Minibinder design against an integrase DNA-binding domain

This site posed a problem of mixed chemistry. A target helix carried charged side chains beside hydrophobic ones, while neighbouring strands offered basic residues and backbone groups able to form hydrogen bonds. The binder had to cover nonpolar surface without leaving buried charges unpaired. The target was an integrase DNA-binding domain-containing protein from Pseudomonadota, possibly just one domain of it, and the binder was a helical protein of 80 residues. Binding was never measured; every structure and outcome here was computed.

Target sequence: MPLTDMEARAAKPREKEYKLTDVQGLYLLIKPSGSKRWYLKYRFAGKESRIALGAYPQVTLGKAREQRDSIKIMIRNGINPSKKREVEKQEAIAETLTFKKVARDWHASNKRWSEDH

Starting binder sequence: SPYKEQIIIALRLIHEEAMDGNNDEVLMSLIRLLKGFVRENGITIAELEDAARTFRNSIPEGDHADFDKAFERVLAEVRQ

Folding the sequences together gives this model.
Amino acid sequence: MPLTDMEARAAKPREKEYKLTDVQGLYLLIKPSGSKRWYLKYRFAGKESRIALGAYPQVTLGKAREQRDSIKIMIRNGINPSKKREVEKQEAIAETLTFKKVARDWHASNKRWSEDH
Amino acid sequence: SPYKEQIIIALRLIHEEAMDGNNDEVLMSLIRLLKGFVRENGITIAELEDAARTFRNSIPEGDHADFDKAFERVLAEVRQ
Repeated sequence: MPLTDMEARAAKPREKEYKLTDVQGLYLLIKPSGSKRWYLKYRFAGKESRIALGAYPQVTLGKAREQRDSIKIMIRNGINPSKKREVEKQEAIAETLTFKKVARDWHASNKRWSEDH
Repeated sequence: SPYKEQIIIALRLIHEEAMDGNNDEVLMSLIRLLKGFVRENGITIAELEDAARTFRNSIPEGDHADFDKAFERVLAEVRQ
């Protein structure tokens, strides 16, 4: 049966982690800590995997279902969702960490300008 | 620290990958990129801990244990 928003909201932590199952591979994982996170269980090229879709309630049930549907289209088109996310995360962290060099060069330039005035 | 915002963004990406739970290779690659940034800019352990504290306070309490586990891996890499 499809998961309801009321069930997701009302879910309480237990001694061990447990899942609340929606449909088409989507589930909410509740950890003993109280963490609630969306995952999509999927198969790609014969291998079973999962991919995190974000924390409840910041990611709503409706948003999680939209992400599932997008990922299933991606799989149908032969794109591995975990691989794509890997590349995106690696690019994002690399881009973030190079921003400091640019900002540092800008500050050095501004310091020289201030001293000339 | 002038690096605090960049460290926080990197820690967020590391935390999110750790939460995925099924690709340790990617997690370690992200941690090593942060390690390189730390080394090249002379960032101290204290600066890392300060940024981590700020990030930790910005996420739900239920996620703190998972973040703390990921951050311990960051510290282990940086200390090498």

Each step made one or two swaps in the binder and was compared with the baseline, the best design up to that point.

Step 1. Glutamine went in place of Pro60, a loop residue with no lasting target contact. Once it was introduced, the predicted interaction strengthened, and this design became the baseline. Gln60 only grazed the target's Ala55 and Tyr56, which explained little. Removing the rigid proline may have let the loop settle more comfortably.

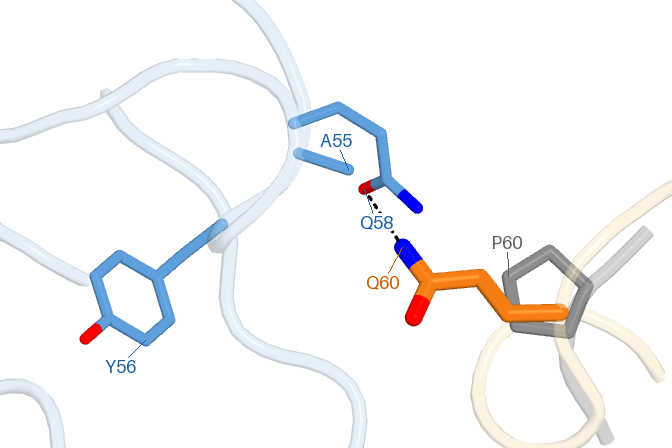
Glutamine in place of Pro60 near the target's Ala55, Tyr56 and Gln58, with the old side chain gray, the new one orange and target residues blue. The close-ups each come from a single predicted structure, whose polar contacts are dashed; a bond that most other predictions lack is treated as absent in the text.

Step 2. Lysine was tried in place of Glu16, which lightly touched the target's Lys89 from the binder's first helix. The complex was predicted to be much less stable, and the swap was dropped. No reliable binding arrangement emerged. Reversing the charge beside Lys89 probably turned attraction into repulsion.

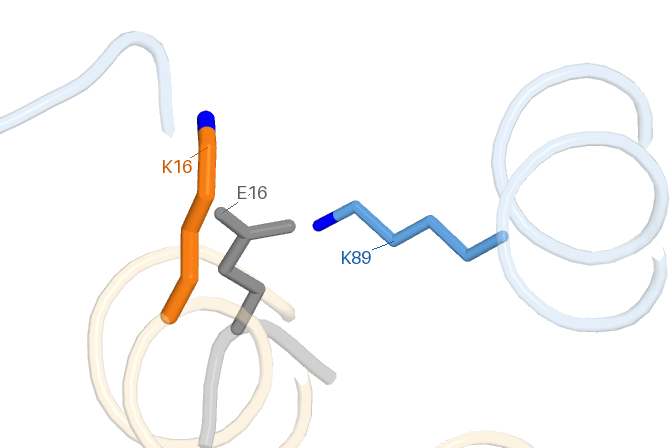
Lysine in place of Glu16, with the target's Lys89.

Step 3. Alanine went in place of Val26, which rested against the target's Glu86 from the second helix. This counted as an upgrade to predicted binding and was carried forward. Ala26 touched the same residue, so the contacts did not explain the gain. Alanine suits helices better than valine and may have fitted more easily.

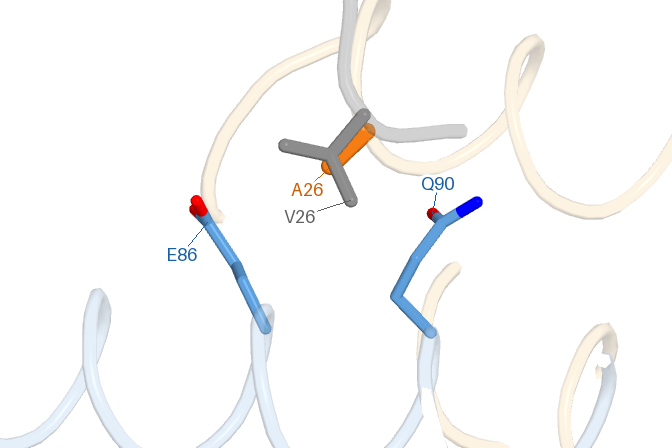
Alanine in place of Val26, with the target's Glu86 and Gln90.

Step 4. Glutamate was tried in place of Asp66, a fourth-helix residue that lay against the target's Lys31 and formed a salt bridge with it. The computed change in binding was a decrease, so aspartate stayed. Glu66 kept the bridge but lost the packing, suggesting that the shorter acid better matched the distance.

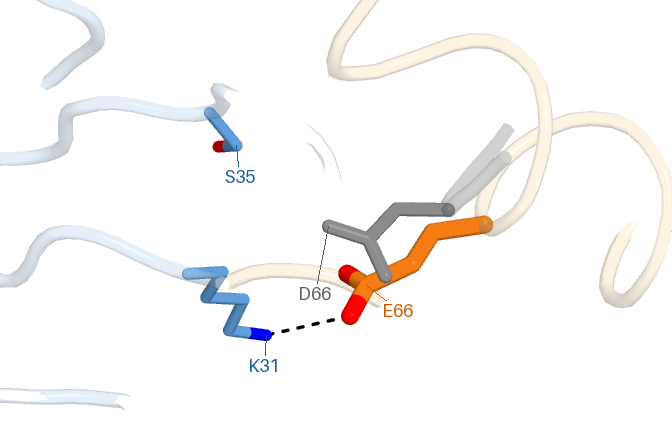
Glutamate in place of Asp66, with the target's Lys31 and Ser35.

Step 5. Serine was tried in place of Asn22, a loop residue hydrogen-bonded to the target's Ser82. Taken alone, the swap appeared neutral for predicted binding and was not kept. Ser22 had no persistent target contact, so that hydrogen bond probably contributed little.

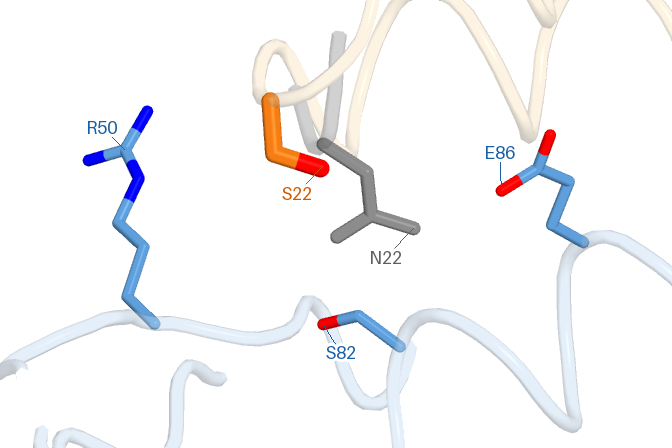
Serine in place of Asn22, with the target's Arg50, Ser82 and Glu86.

Step 6. Isoleucine in place of Met19 was paired with proline in place of Leu34. Met19 leaned on the target's Arg37 and hydrogen-bonded through its backbone to Tyr39, while Leu34 brushed the target's Leu97. With both introduced, the modelled interaction weakened, and neither was kept. The new residues preserved those contacts, but the binder's Asn23 lost its hydrogen bond to the target's Glu86. Proline may have distorted the second helix, though the swaps were not tested separately.

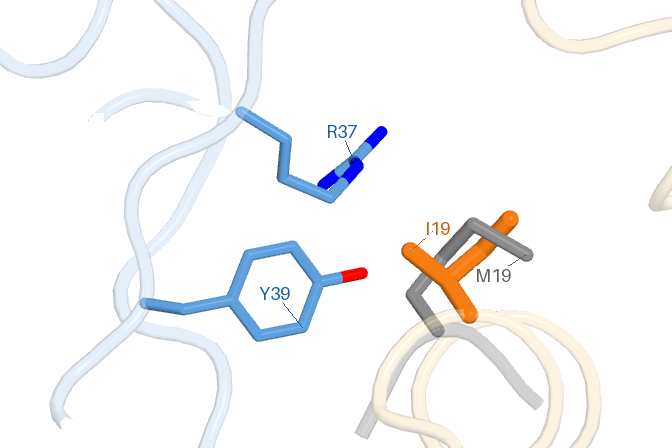
Isoleucine in place of Met19, with the target's Arg37 and Tyr39.

Step 7. Tyrosine was tried in place of Leu30, which nestled against the target's Lys89, Gln90 and Ile93. The complex was expected to be less stable, and leucine stayed. Tyr30 retained those neighbours and added a hydrogen bond to the backbone of the target's Glu86. However, the binder's Glu17 and Asp20 lost packing and a salt bridge, respectively, with Lys89. The ring may have crowded this spot.

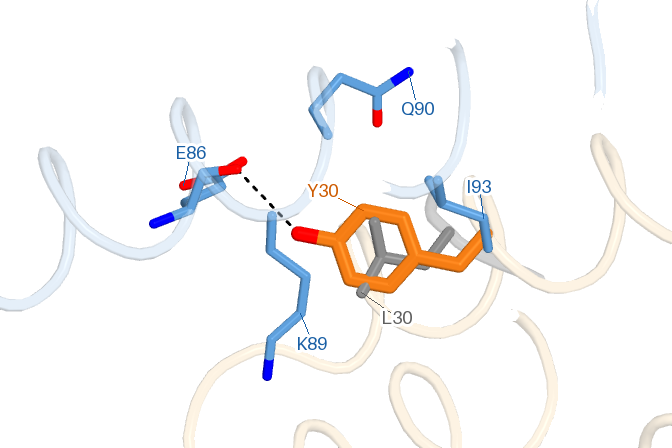
Tyrosine in place of Leu30, with the target's Glu86, Lys89, Gln90 and Ile93.

Step 8. Isoleucine went in place of Leu13, and phenylalanine in place of Glu17. Leu13 sat against the target's Ala92 and Ile93; Glu17 formed a salt bridge with the target's Lys89 but also lay near its like-charged Glu86. The pair was a predicted upgrade to binding and entered the baseline. Ile13 additionally reached Lys89, and Phe17 lay across the target's Arg85, Glu86 and Lys89. The binder's Glu16 now bridged to Lys89, while Ile14 packed against the target's Ile93. Covering the carbon stems of charged side chains while removing a repulsion plausibly helped, but neither swap could be credited alone.

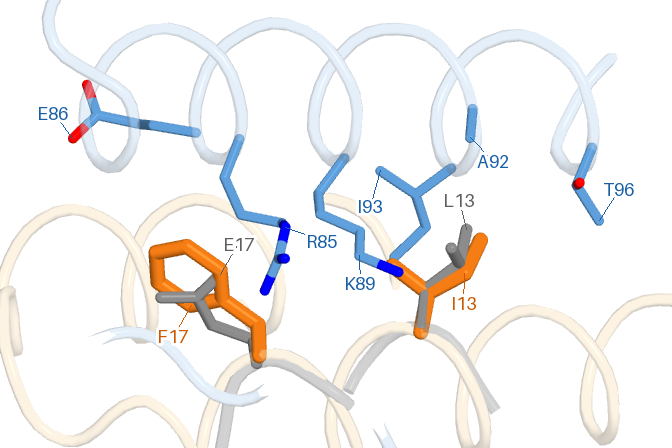
Isoleucine in place of Leu13 and phenylalanine in place of Glu17, with the target's Arg85, Glu86, Lys89, Ala92 and Ile93.

Step 9. Alanine was tried in place of Gly62, whose backbone hydrogen-bonded to the target's Ser33 from the fourth helix. Computed binding showed essentially no change, so glycine stayed. Ala62 kept the bond and also touched the target's Gly34 and Ser35. There seemed to be room for a methyl group, but little to gain from it.

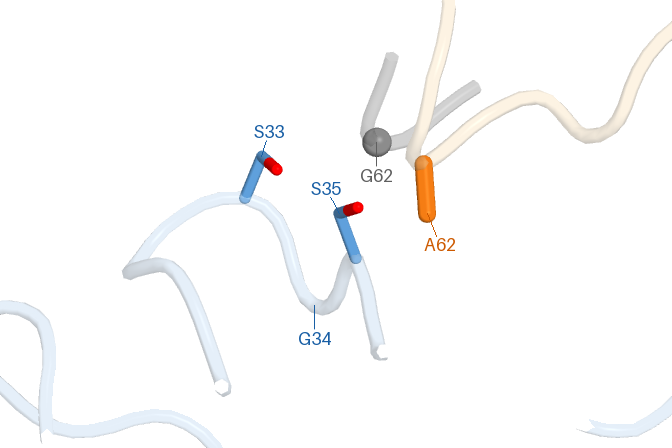
Alanine in place of Gly62, with the target's Ser33, Gly34 and Ser35.

Step 10. Valine in place of Leu30 came with tyrosine in place of Phe37. Leu30 contacted the target's Lys89, Gln90 and Ile93, and Phe37 rested on its Leu97. Together the swaps appeared to strongly disfavor predicted binding, and both were discarded. Val30 only skimmed Ile93, and Tyr37 only skimmed Leu97. The binder shifted, and its first helix lost contacts with the target's Ala92, Ile93 and Thr96. Poorer hydrophobic packing was a likely cause, though either swap could have been responsible.

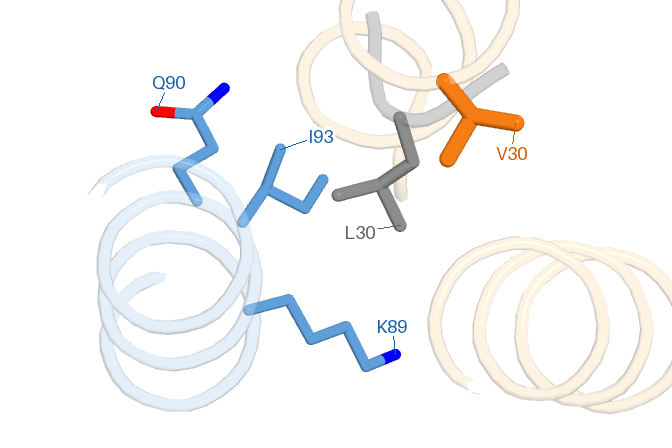
Valine in place of Leu30, with the target's Lys89, Gln90 and Ile93.

Step 11. Asparagine was tried in place of Leu33, a second-helix residue in faint contact with the target's Gln90, Ile93 and Leu97. After the swap, the predicted interaction persisted much as before, and the baseline was unchanged. Asn33 settled against Ile93. This position was probably peripheral enough to tolerate a polar group.

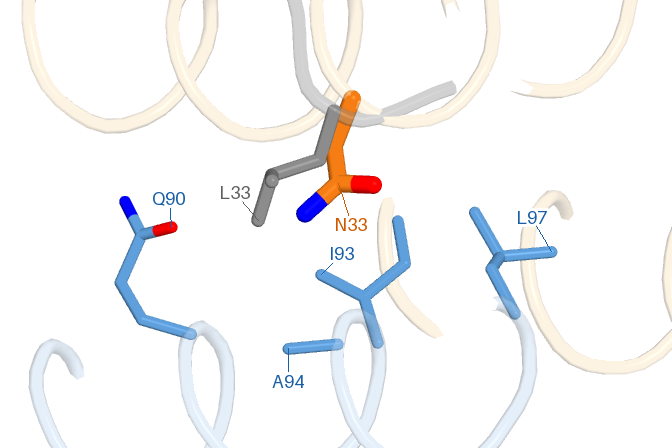
Asparagine in place of Leu33, with the target's Gln90, Ile93 and Leu97.

Step 12. Glutamine in place of Tyr3 was combined with phenylalanine in place of Gln6. Tyr3 had no regular target partner, whereas Gln6 touched the target's Thr96 and hydrogen-bonded to its backbone. The modelled complex was far less stable, and both swaps were dropped. The binder could not be placed with confidence. Phenylalanine's side chain cannot supply that hydrogen bond, which may have mattered, but losing Tyr3 could also have contributed.

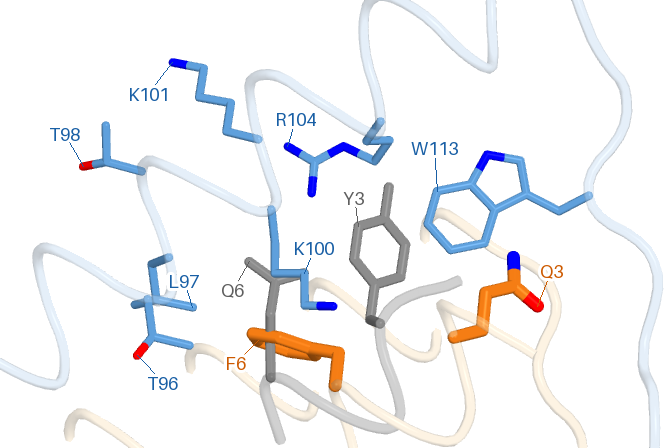
Glutamine in place of Tyr3 and phenylalanine in place of Gln6, with the target's Thr96, Leu97 and Lys100.

Step 13. Threonine was tried in place of Ile9, which lay against the target's Thr96. It proved a neutral swap for predicted binding and was not adopted. Thr9 held the same contact, suggesting that a large hydrophobic side chain was unnecessary here.

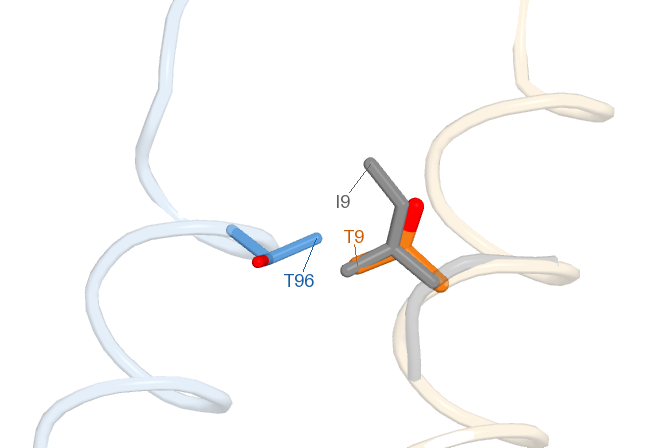
Threonine in place of Ile9, with the target's Thr96.

Step 14. Leucine in place of Ile14 accompanied phenylalanine in place of Met19. Ile14 packed against the target's Ile93, and Met19 engaged its Arg37 and Tyr39. The computed result was a decrease in binding, so neither was retained. Both new residues kept their partners, although the binder's Asn23 again lost its bond to the target's Glu86. A change of shape may have disturbed the fit, but the contacts did not identify which swap mattered.

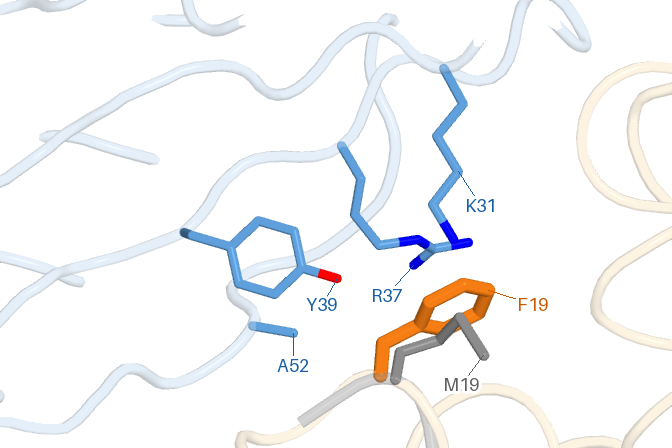
Phenylalanine in place of Met19, with the target's Lys31, Arg37, Tyr39 and Ala52.

Step 15. Lysine was tried in place of Glu40, a second-helix residue without a stable target contact. On its own, this appeared to leave predicted binding about the same, and glutamate stayed. Lys40 found no steady partner either, which probably explained why the charge reversal mattered so little.

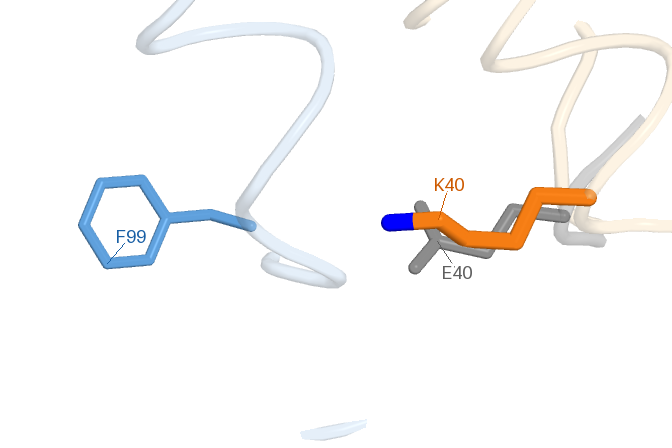
Lysine in place of Glu40, with the target's Phe99.

Step 16. Histidine in place of Ile9 was paired with tyrosine in place of Leu34. The old residues touched the target's Thr96 and, faintly, Leu97, respectively. Once these were introduced, the predicted interaction weakened sharply, and the baseline stood. His9 kept its packing and added a hydrogen bond to Thr96, but Tyr34 lost touch with the target, and the binder's Ser29 lost its bond to the target's Gln90. Tyrosine may have unsettled the second helix, although histidine could not be ruled out.

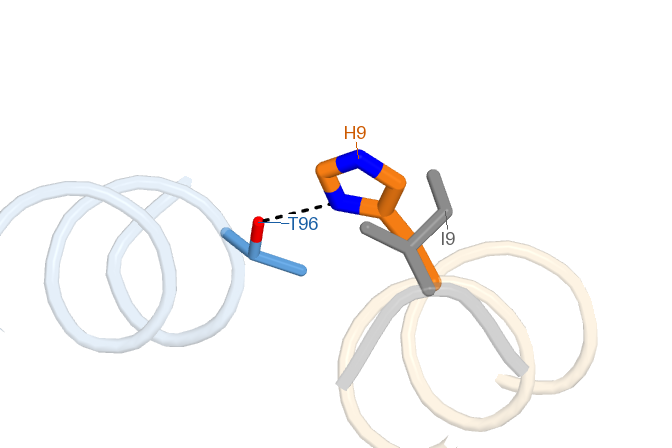
Histidine in place of Ile9, with the target's Thr96.

Step 17. Methionine was tried in place of Asp20, which formed a salt bridge with the target's Arg85 and a hydrogen bond to the backbone of its Ala52. The complex was predicted to be much less stable, so aspartate stayed. Met20 merely rested against the target's Ser82 and Arg85, and the binder's Phe17 lost contact with Arg85. The carboxylate had apparently tied the target's helix and strand to the binder in a way methionine could not.

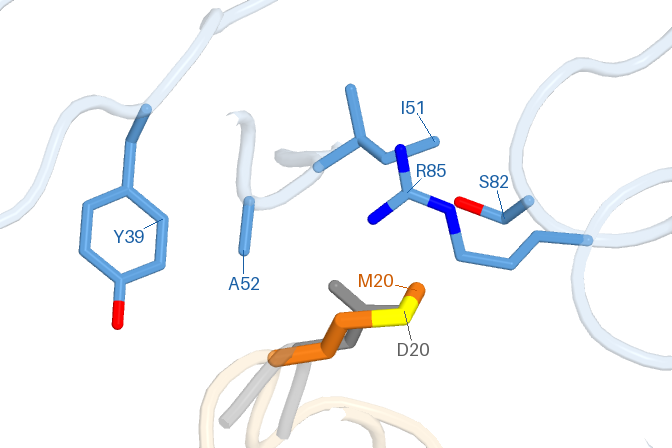
Methionine in place of Asp20, with the target's Ala52, Ser82 and Arg85.

Step 18. Alanine was tried in place of Ile14, which pressed against the target's Ile93. This was a large downgrade to predicted binding and was discarded. Ala14 no longer reached the target, and the bond between the binder's Ser29 and the target's Gln90 disappeared. A new salt bridge from the binder's Glu40 to the target's Lys101 did not compensate. The smaller side chain probably left a gap in the hydrophobic packing.

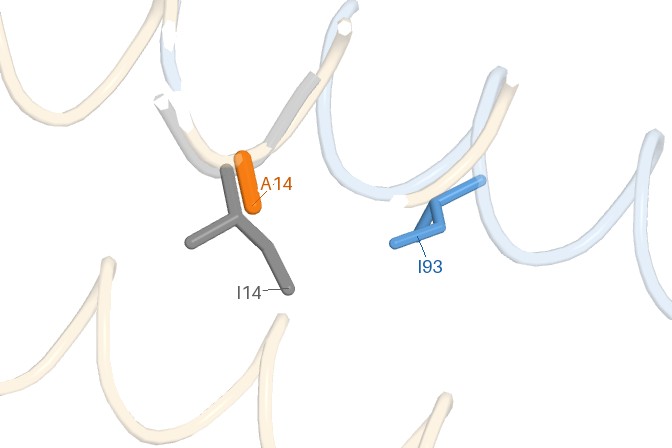
Alanine in place of Ile14, with the target's Ile93.

Step 19. Glutamate went in place of Ile9, and tyrosine in place of His15. Ile9 contacted the target's Thr96, while His15 just brushed its Arg37. The computed change in binding was an increase, and both swaps were kept. Glu9 still lay against Thr96, and Tyr15 hydrogen-bonded to Arg37. Tyrosine's longer reach offered a plausible explanation, but its share of the gain was not isolated.

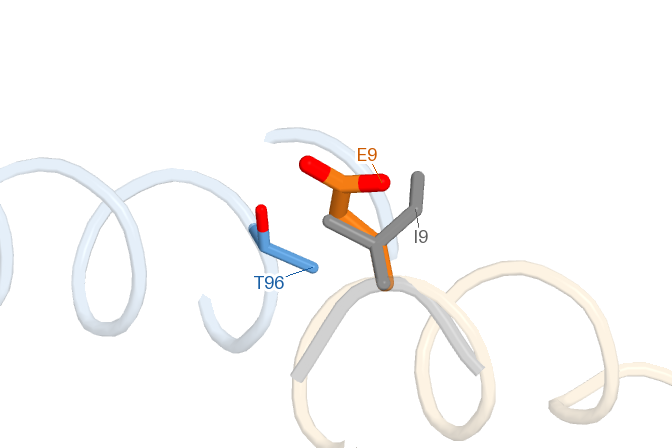
Glutamate in place of Ile9, with the target's Thr96.

The design from step 19 was the best overall. It carried Glu9, Ile13, Tyr15, Phe17, Ala26 and Gln60, had a confidently modelled interface, and was predicted to bind far better than the starting design.

Final binder sequence: SPYKEQIIEALRIIYEFAMDGNNDEALMSLIRLLKGFVRENGITIAELEDAARTFRNSIQEGDHADFDKAFERVLAEVRQ

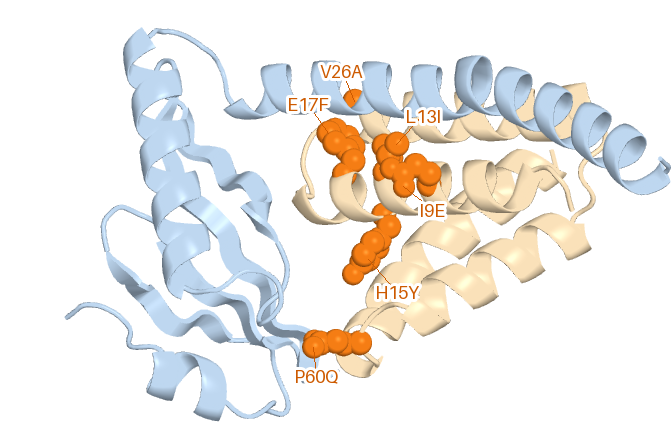
The final complex, with the target pale blue, the binder pale orange and side chains that differ from the start shown as orange spheres.

The predictions favored a close hydrophobic fit around the target's Ile93, supplied by the binder's Ala10, Ile13, Ile14 and Leu30. Position 14 appeared to need more bulk than alanine, and position 30 favored leucine over tyrosine. The binder's Phe17 covered the charged stretch of the target helix and Phe37 met the target's Leu97, though both were tested only in paired swaps. Alanine was preferred to valine at binder position 26, and glutamine to proline at 60.

Around that patch, the predictions favored acids facing the target's basic residues: Asp20 for Arg85, Glu16 for Lys89 and the short Asp66 for Lys31. The binder's Asp63, never varied, paired with the target's Arg37, which also met Tyr15 and Met19. The binder's Gln6 bonded to the backbone of the target's Thr96. Binder positions 9, 22, 33, 40 and 62 each tolerated a single swap.

The clearest things to avoid, by these predictions, were a positive charge at binder position 16, a nonpolar replacement for Asp20 and a small residue at 14. Changes to Gln6, Met19, Leu34 and Phe37 warranted caution, since they occurred only in pairs with weaker predicted binding. An added hydrogen bond did not guarantee a predicted gain when neighbouring contacts were lost.